# A nanobody against an NTF2 family protein

The target is a nuclear transport factor 2 (NTF2) family protein from Amycolatopsis, or possibly one domain of it: MAHEELIDLEQQGWQALMATPAAARKFYDSVFDDRVVVLLSDLPPIRARDEALDALCGAVWEEFRLHGLRCVQVSEGTGVVRYSIAATRSALPYSAQVSSVYARRAGGWKLTFHQRTRR

The starting binder is a nanobody: QVQLQESGGGLVQAGGSLRLSCAASGRSGSLLTVGWFRQAPGKEREFVAAVRIRGGSTYYADSVKGRFTISRDNAKNTVFLQMNSLKPEDTAVYYCAGIRGITRRFGVEDFDYWGKGTQVTVSS

In silico complex, binder last:
């Protein structure tokens, strides 16, 4: 049950990133935990919420495919979604290993950590 | 992890109709694009139609536009191909295919999950 919900949230994020920058920003603003950390390849960790939104919600993605999609529930209130992604943005290929940590809060599952390790 | 099973194939006379179903099981709720391909004897597997599970956008090969309709049910786990005005040239094994993503191209190499296929035979 939590596995499907967390996988669905992760996929909703990528679909929002394909829609518009405003839709992506709305989605991530709704799911970011107050203390979210975003780690992108070759950059320092992003700990400020507005910087995290700017980093993820830039140019629109054109297509994506998720492989090896796994969800591991570490505890009743904590789950990890892991996968590899192949995607395209600005006509350039992108691939990465992705890990996202969700924690259960009063308002639902919140993204506390998001890491993309570019391949 | 994702299994696709086609059904609804069979023998039909030219001008007739057939409805194919693709039932998805396993972690199938994570499929975002589902499509149909077909392979006639001695020919390469070719794209027929696809639907994006969220939003419902549909895509068709030119050879089937206006005759075939791809759709899905409200249960999210079944995709249909309604085939009308069938021609002998539509005779093929029809395959359901899926991906956990959204692609702009609909080649065989762009889909990750495949069913075993169902035979459609259109007689003259």
């Amino acid at each position: 049950m939590a596995h499907e919900e967390l996988i669905d949230l992760e996929q909703q994020g990528w679909q929002a990133l394909m829609a518009t920058p405003a839709a992506a920003r709305k989605f991530y603003d709704s799911v970011f935990d107050d203390r979210v950390v975003v780690l992108l390849s070759d950059l320092p960790p992003i700990r400020a919420r507005d910087e995290a939104l700017d980093a993820l919600c830039g140019a629109v993605w054109e297509e994506f495919r998720l492989h090896g999609l796994r969800c591991v529930q570490v505890s009743e209130g904590t789950g990890v979604v892991r996968y590899s992604i192949a995607a395209t943005r600005s006509a350039l290929p992108y691939s990465a290993q992705v890990s996202s940590v969700y924690a259960r809060r009063a308002g639902g599952w919140k993204l506390t950590f998001h890491q993309r390790t570019r391949r | 992890q994702v299994q696709l099973q086609e059904s609804g194939g069979g023998l039909v006379q030219a001008g007739g109709s057939l409805r194919l179903s693709c039932a998805a099981s396993g972690r199938s709720g994570s499929l975002l694009t589902v499509g149909w391909f077909r392979q006639a004897p001695g020919k390469e597997r070719e794209f027929v139609a696809a639907v994006r599970i969220r939003g419902g956008s549909t895509y068709y090969a030119d050879s089937v536009k206006g005759r075939f309709t791809i759709s899905r049910d409200n249960a999210k786990n079944t995709v249909f191909l309604q085939m009308n005005s069938l021609k002998p040239e539509d005779t093929a094994v029809y395959y359901c295919a899926g991906i956990r993503g959204i692609t702009r191209r609909f080649g065989v190499e762009d889909f990750d999950y495949w069913g075993k296929g169902t035979q459609v035979t259109v007689s003259s």

The site spans a helical face of the target (E4, I7, D8, Q11, Q15, M18), a neighboring strand (E62 to H67) and the loop after it (G68, L69). Numbering is sequential along each chain rather than by an antibody scheme. All structures and binding effects here come from computation, not experiment.

Each step makes replacements in the binder's loops (CDR1, CDR2, CDR3) and is compared with the baseline, the best design so far.

## Contacts along the helix and strand

What happens with S30Y in CDR1 and D112N in CDR3?

The design ranks worse, and its pose is uncertain. In the baseline, the S30 backbone hydrogen-bonds to target Q11, while D112 forms a salt bridge with target R65 and a hydrogen bond with H67. Neutral asparagine cannot keep that bridge, though the bulky tyrosine could also be responsible.

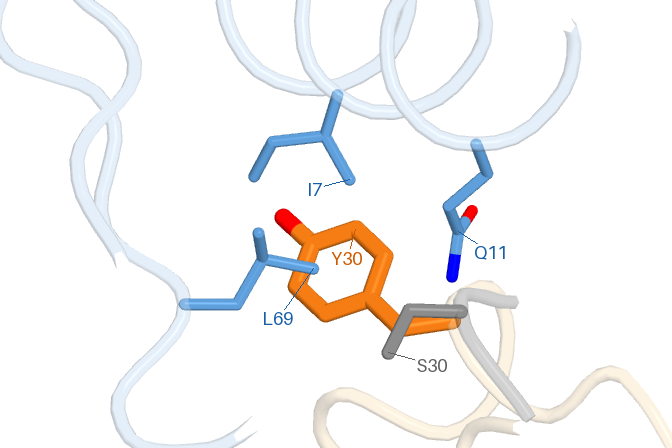
S30Y near target I7, Q11 and L69, with the old side chain gray, the new one orange and target residues blue. Each close-up shows one of several predicted models, with close polar atoms joined by dashes; a bond that most other predictions lack is treated as absent in the text.

How does R54Q in CDR2 fare with G101Y and I102A in CDR3?

Predicted binding is far weaker, with no reliable placement. Binder R54 pairs with target D8, lies against Q12 and Q15, and hydrogen-bonds to Q15. Binder I102 rests on target M18 and F64, while G101 only grazes the strand. Lost charge, lost hydrophobic surface and added bulk are all plausible causes.

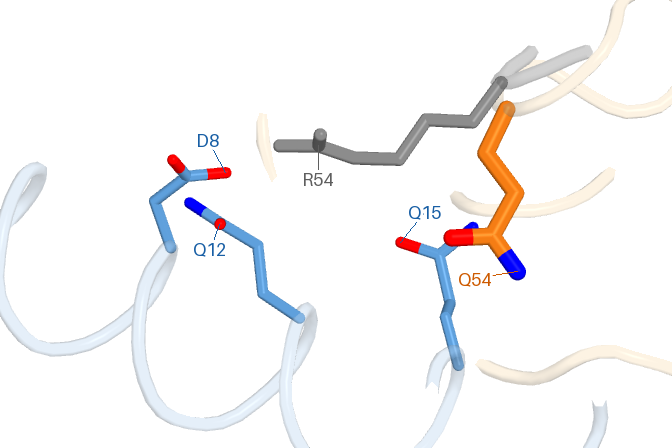
R54Q laid onto the earlier pose, with target D8, Q12 and Q15.

What about G29L and L32T in CDR1, plus R54H?

Predicted affinity falls sharply, and the binder finds no clear position. Binder G29 has little contact, but L32 sits against target Q11, Q15 and F64. Threonine offers less nonpolar surface there, and mostly neutral histidine is a poor substitute for arginine opposite target D8.

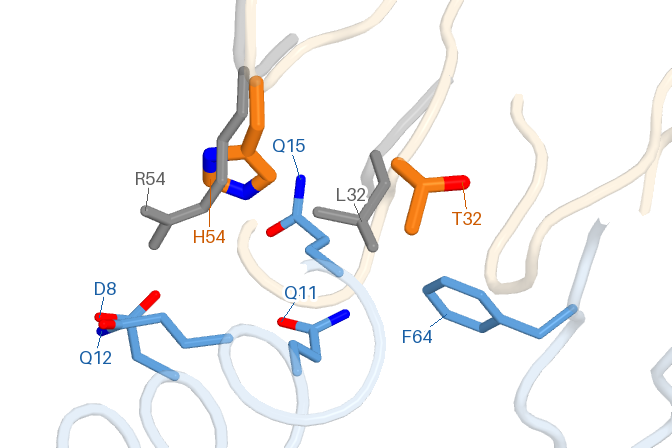
R54H and L32T laid onto the earlier pose, with target D8, Q11, Q12, Q15 and F64.

And if L32T comes with G29Q?

This design also ranks far worse, without a dependable pose. Binder R54 is intact, so suspicion falls on shortening L32 where it bridges the target's helix and strand. However, both L32T variants also replace G29, so the effects cannot be separated.

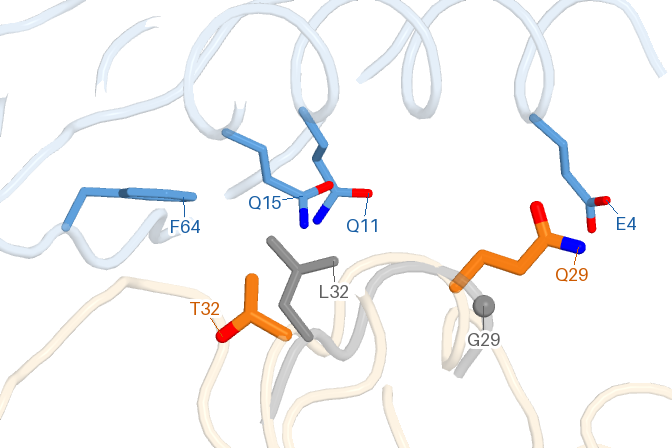
L32T and G29Q laid onto the earlier pose, with target E4, Q11, Q15 and F64.

## CDR3 and the strand edge

What do G101S, T103G and R104K do together?

The modelled interaction gets much weaker, and its geometry is unresolved. Binder T103 hydrogen-bonds to target E63, and R104 forms a salt bridge with E62 while contacting E63. Lysine keeps the charge but lacks arginine's broad bonding group, and relocating a glycine may change the loop's shape.

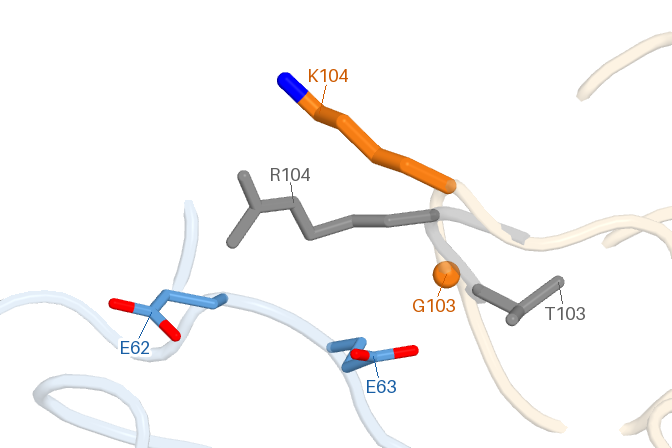
R104K and T103G laid onto the earlier pose, with target E62 and E63.

How does G101S do alongside R27T in CDR1?

Predicted binding is much weaker, with no trustworthy pose. Binder R27 only brushes target H3, E4 and I7, and G101 skims F64 and R65, so contacts explain little. Position 101 may need a backbone shape that glycine adopts most easily.

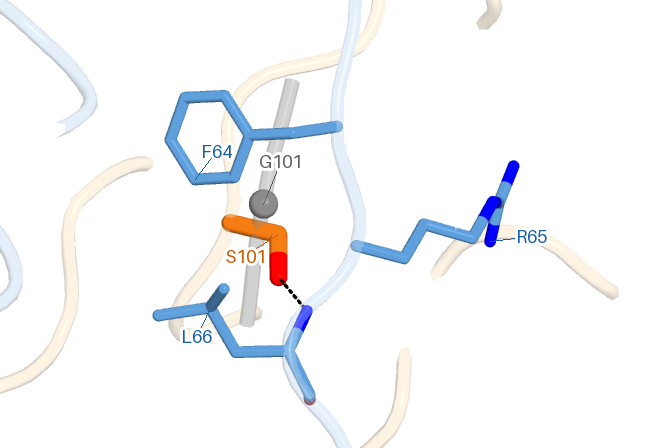
G101S beside target F64, R65 and L66.

What follows from L32Y, I102N and D110E?

Predicted affinity drops steeply, and the placement is doubtful. Tyrosine may crowd the space binder L32 fills, and asparagine brings a polar group to target M18 and F64. Binder D110 bonds to target R65 through its backbone, which glutamate could in principle preserve.

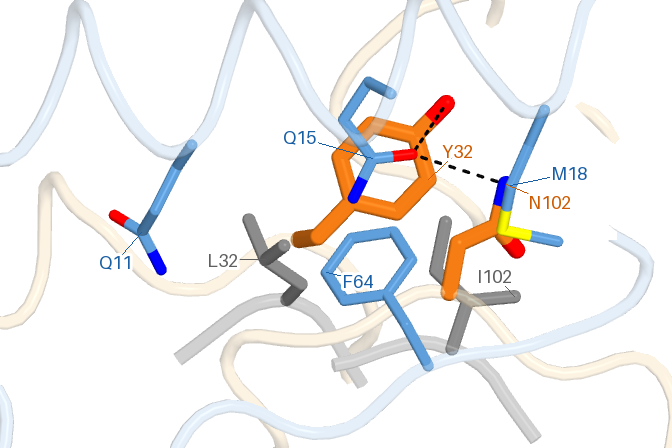
I102N and L32Y with target Q11, Q15, M18 and F64.

How does the pair T103S and R104Y perform?

It ranks far worse and yields no convincing complex. Serine retains a hydroxyl for target E63, but tyrosine cannot form a salt bridge with E62. That makes losing binder R104 the likelier cause, though it is not tested alone.

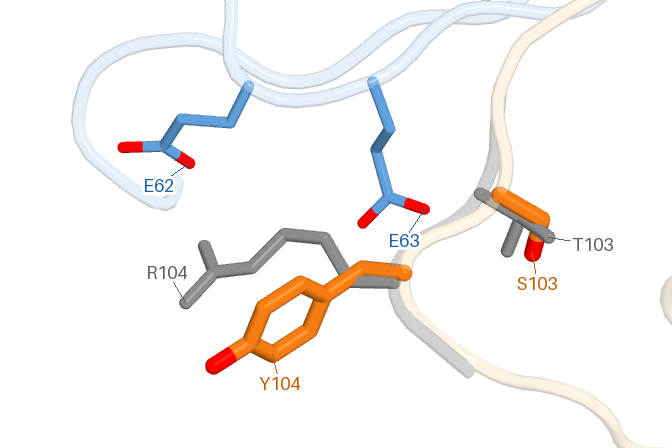
R104Y and T103S laid onto the earlier pose, with target E62 and E63.

What does T103N do by itself?

Predicted affinity rises, and this design becomes the baseline. Threonine's hydrogen bond to target E63 disappears, and N103 makes only faint contact there. The contacts do not explain the gain; asparagine may simply suit the bend of the loop.

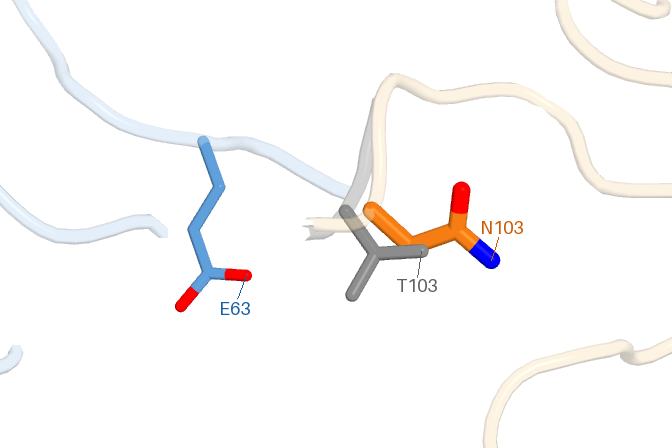
T103N next to target E63.

## Around M18, F64 and L69

What is the effect of I102R with F111I, both in CDR3?

The modelled interaction becomes far weaker, and no pose can be trusted. Binder F111 hardly reaches target R65, whereas I102 lies on M18 and F64, with a backbone hydrogen bond to F64. A long, charged arginine probably suits that nonpolar patch poorly, although losing F111 could also unsettle the loop.

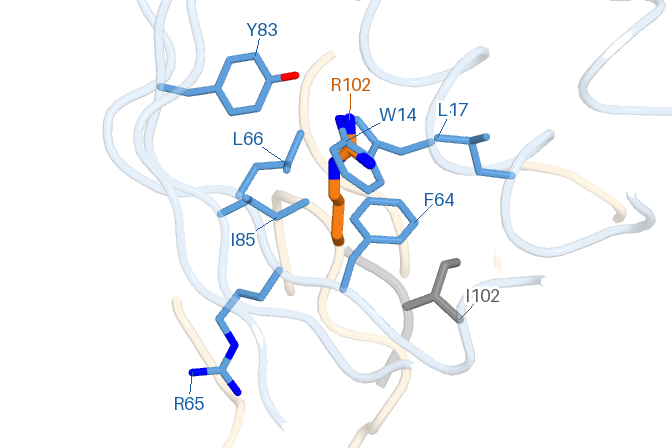
I102R laid onto the earlier pose, with target W14, L17, F64, R65, L66, Y83 and I85.

And I102N alone?

Predicted binding is far weaker, and the binder's position is unclear. Here the loss belongs to one replacement. Asparagine is close to isoleucine in size but polar, so in this baseline the hydrophobic contact with target M18 and F64 appears to matter.

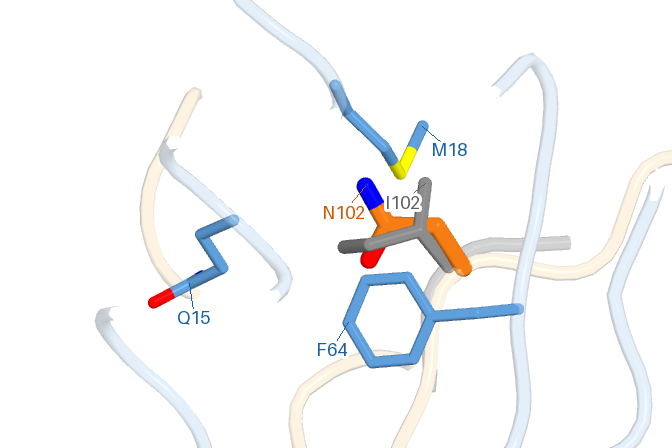
I102N with target Q15, M18 and F64.

What comes of S28T in CDR1 with R100Y in CDR3?

The design ranks better, and both replacements carry forward. Binder S28 has no lasting contact, but T28 reaches target L69. Y100 keeps arginine's backbone hydrogen bond to target L66 and its contact with L69, and now also lies against L66. Both add packing on these leucines, so either may contribute.

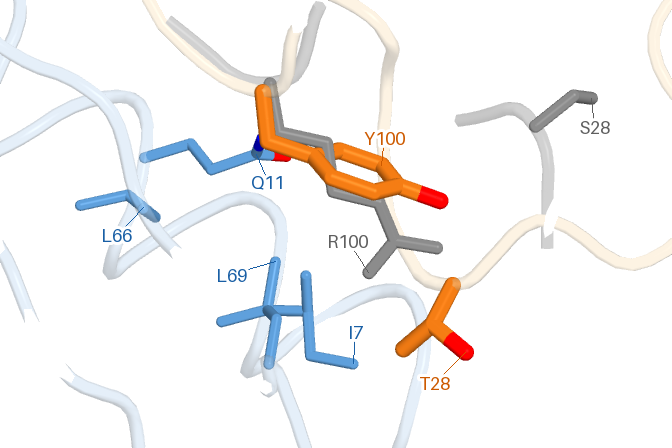
R100Y and S28T with target I7, Q11, L66 and L69.

How do G29L, R52N in CDR2 and I102N fare together?

The modelled interaction gets much stronger, and all three join the baseline. Binder L29 loses glycine's slight contact with target I7 and Q11, and position 52 has no stable contact before or after. N102 keeps isoleucine's packing on target M18 and F64 and the backbone bond to F64.

The pose shifts, however. Binder T28 leaves target L69 and hydrogen-bonds to E4, which binder L31 now touches too. Binder S30 loses its bond to target Q11, and L32 its contact with Q15. The gain may come from this reseating, but no single replacement can be credited. I102N alone was costly in an earlier baseline, so its effect seems to depend on the surrounding sequence.

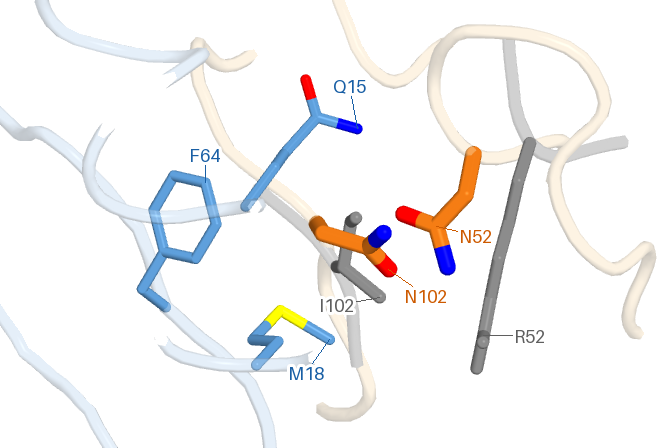
I102N and R52N with target Q15, M18 and F64.

## Between I7 and L66

What does Y100D do?

Predicted affinity falls a long way. Binder Y100 spans target I7, Q11, L66 and L69. Aspartate keeps the backbone bond to L66 but packs only against L69. Binder G101 also loses its bond to target Q11, and I99 and D112 their packing on H67. New hydrogen bonds from binder R54 to target Q15 and from R104 to E63 do not compensate. A short, charged side chain apparently leaves this largely nonpolar surface poorly covered.

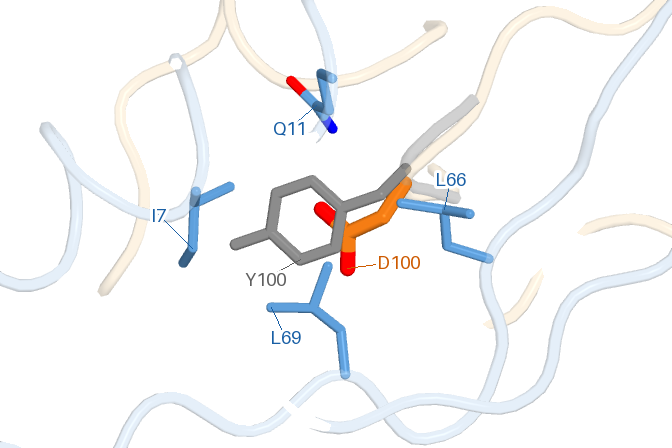
Y100D with target I7, Q11, L66 and L69.

What about Y100R together with D110K?

The design ranks far worse, with its placement in doubt. Arginine, the starting residue, gives up the aromatic ring. Binder D110 forms a salt bridge with target R65 in this baseline, so lysine would turn attraction into repulsion. Both may contribute.

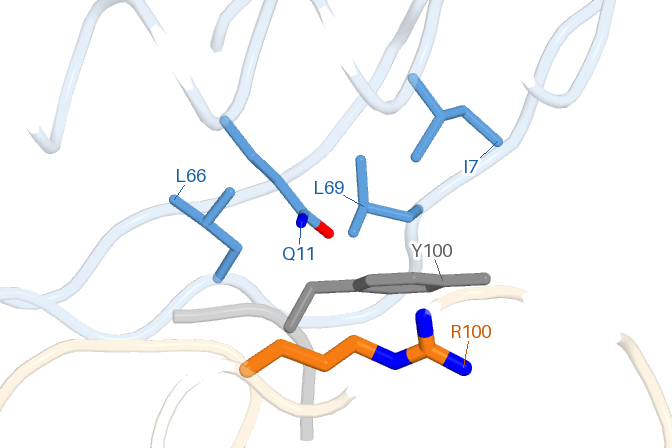
Y100R with target I7, Q11, L66 and L69.

How does Y100L fare with Y113R, also in CDR3?

Predicted binding is much weaker, and no credible pose emerges. Leucine is hydrophobic but may be too small to span the target's helix and strand as tyrosine does. Binder Y113 only grazes target L69, yet replacing it could disturb the base of the loop.

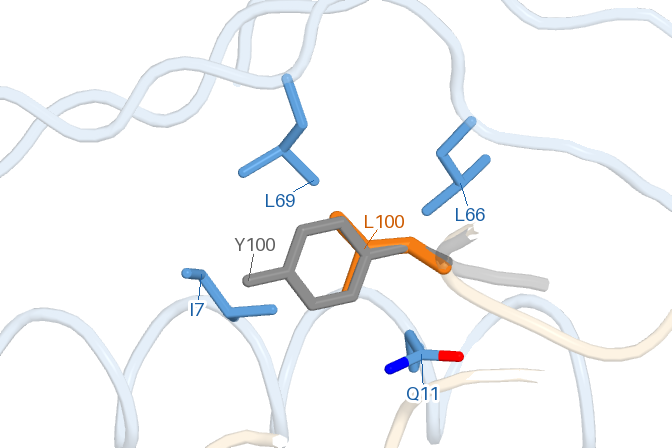
Y100L laid onto the earlier pose, with target I7, Q11, L66 and L69.

## What the target wants

The best design carries S28T, G29L, R52N, R100Y, I102N and T103N. It ranks far better than the start, and its interface is predicted with confidence: QVQLQESGGGLVQAGGSLRLSCAASGRTLSLLTVGWFRQAPGKEREFVAAVNIRGGSTYYADSVKGRFTISRDNAKNTVFLQMNSLKPEDTAVYYCAGIYGNNRRFGVEDFDYWGKGTQVTVSS

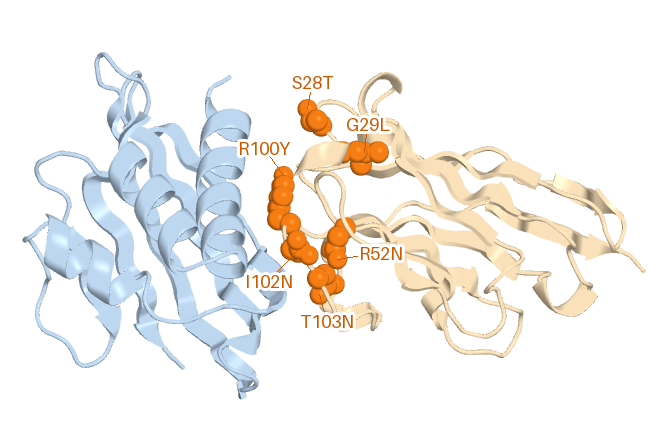
The final complex, with the target pale blue, the binder pale orange and side chains that differ from the start as orange spheres.

The predictions favor a CDR3 that runs along the target strand, with backbone bonds from binder position 100 to L66 and from 102 to F64. Position 100 does best with tyrosine, whose ring covers target I7, Q11, L66 and L69. Position 102 needs to pack on target M18 and F64, through isoleucine or, only in the shifted design, asparagine. Asparagine is preferred at 103.

Around this core, the favored design matches charges: binder R54 with target D8, R104 with E62, and D110 with R65. Binder D112 hydrogen-bonds to target H67 and the G68 backbone, while T28 and L31 engage E4.

The predictions argue against aspartate at binder position 100 and against asparagine at 102 as a lone replacement. Changes to L32, R54, G101, R104, D110 or D112 also look risky, although each was tried only in combination.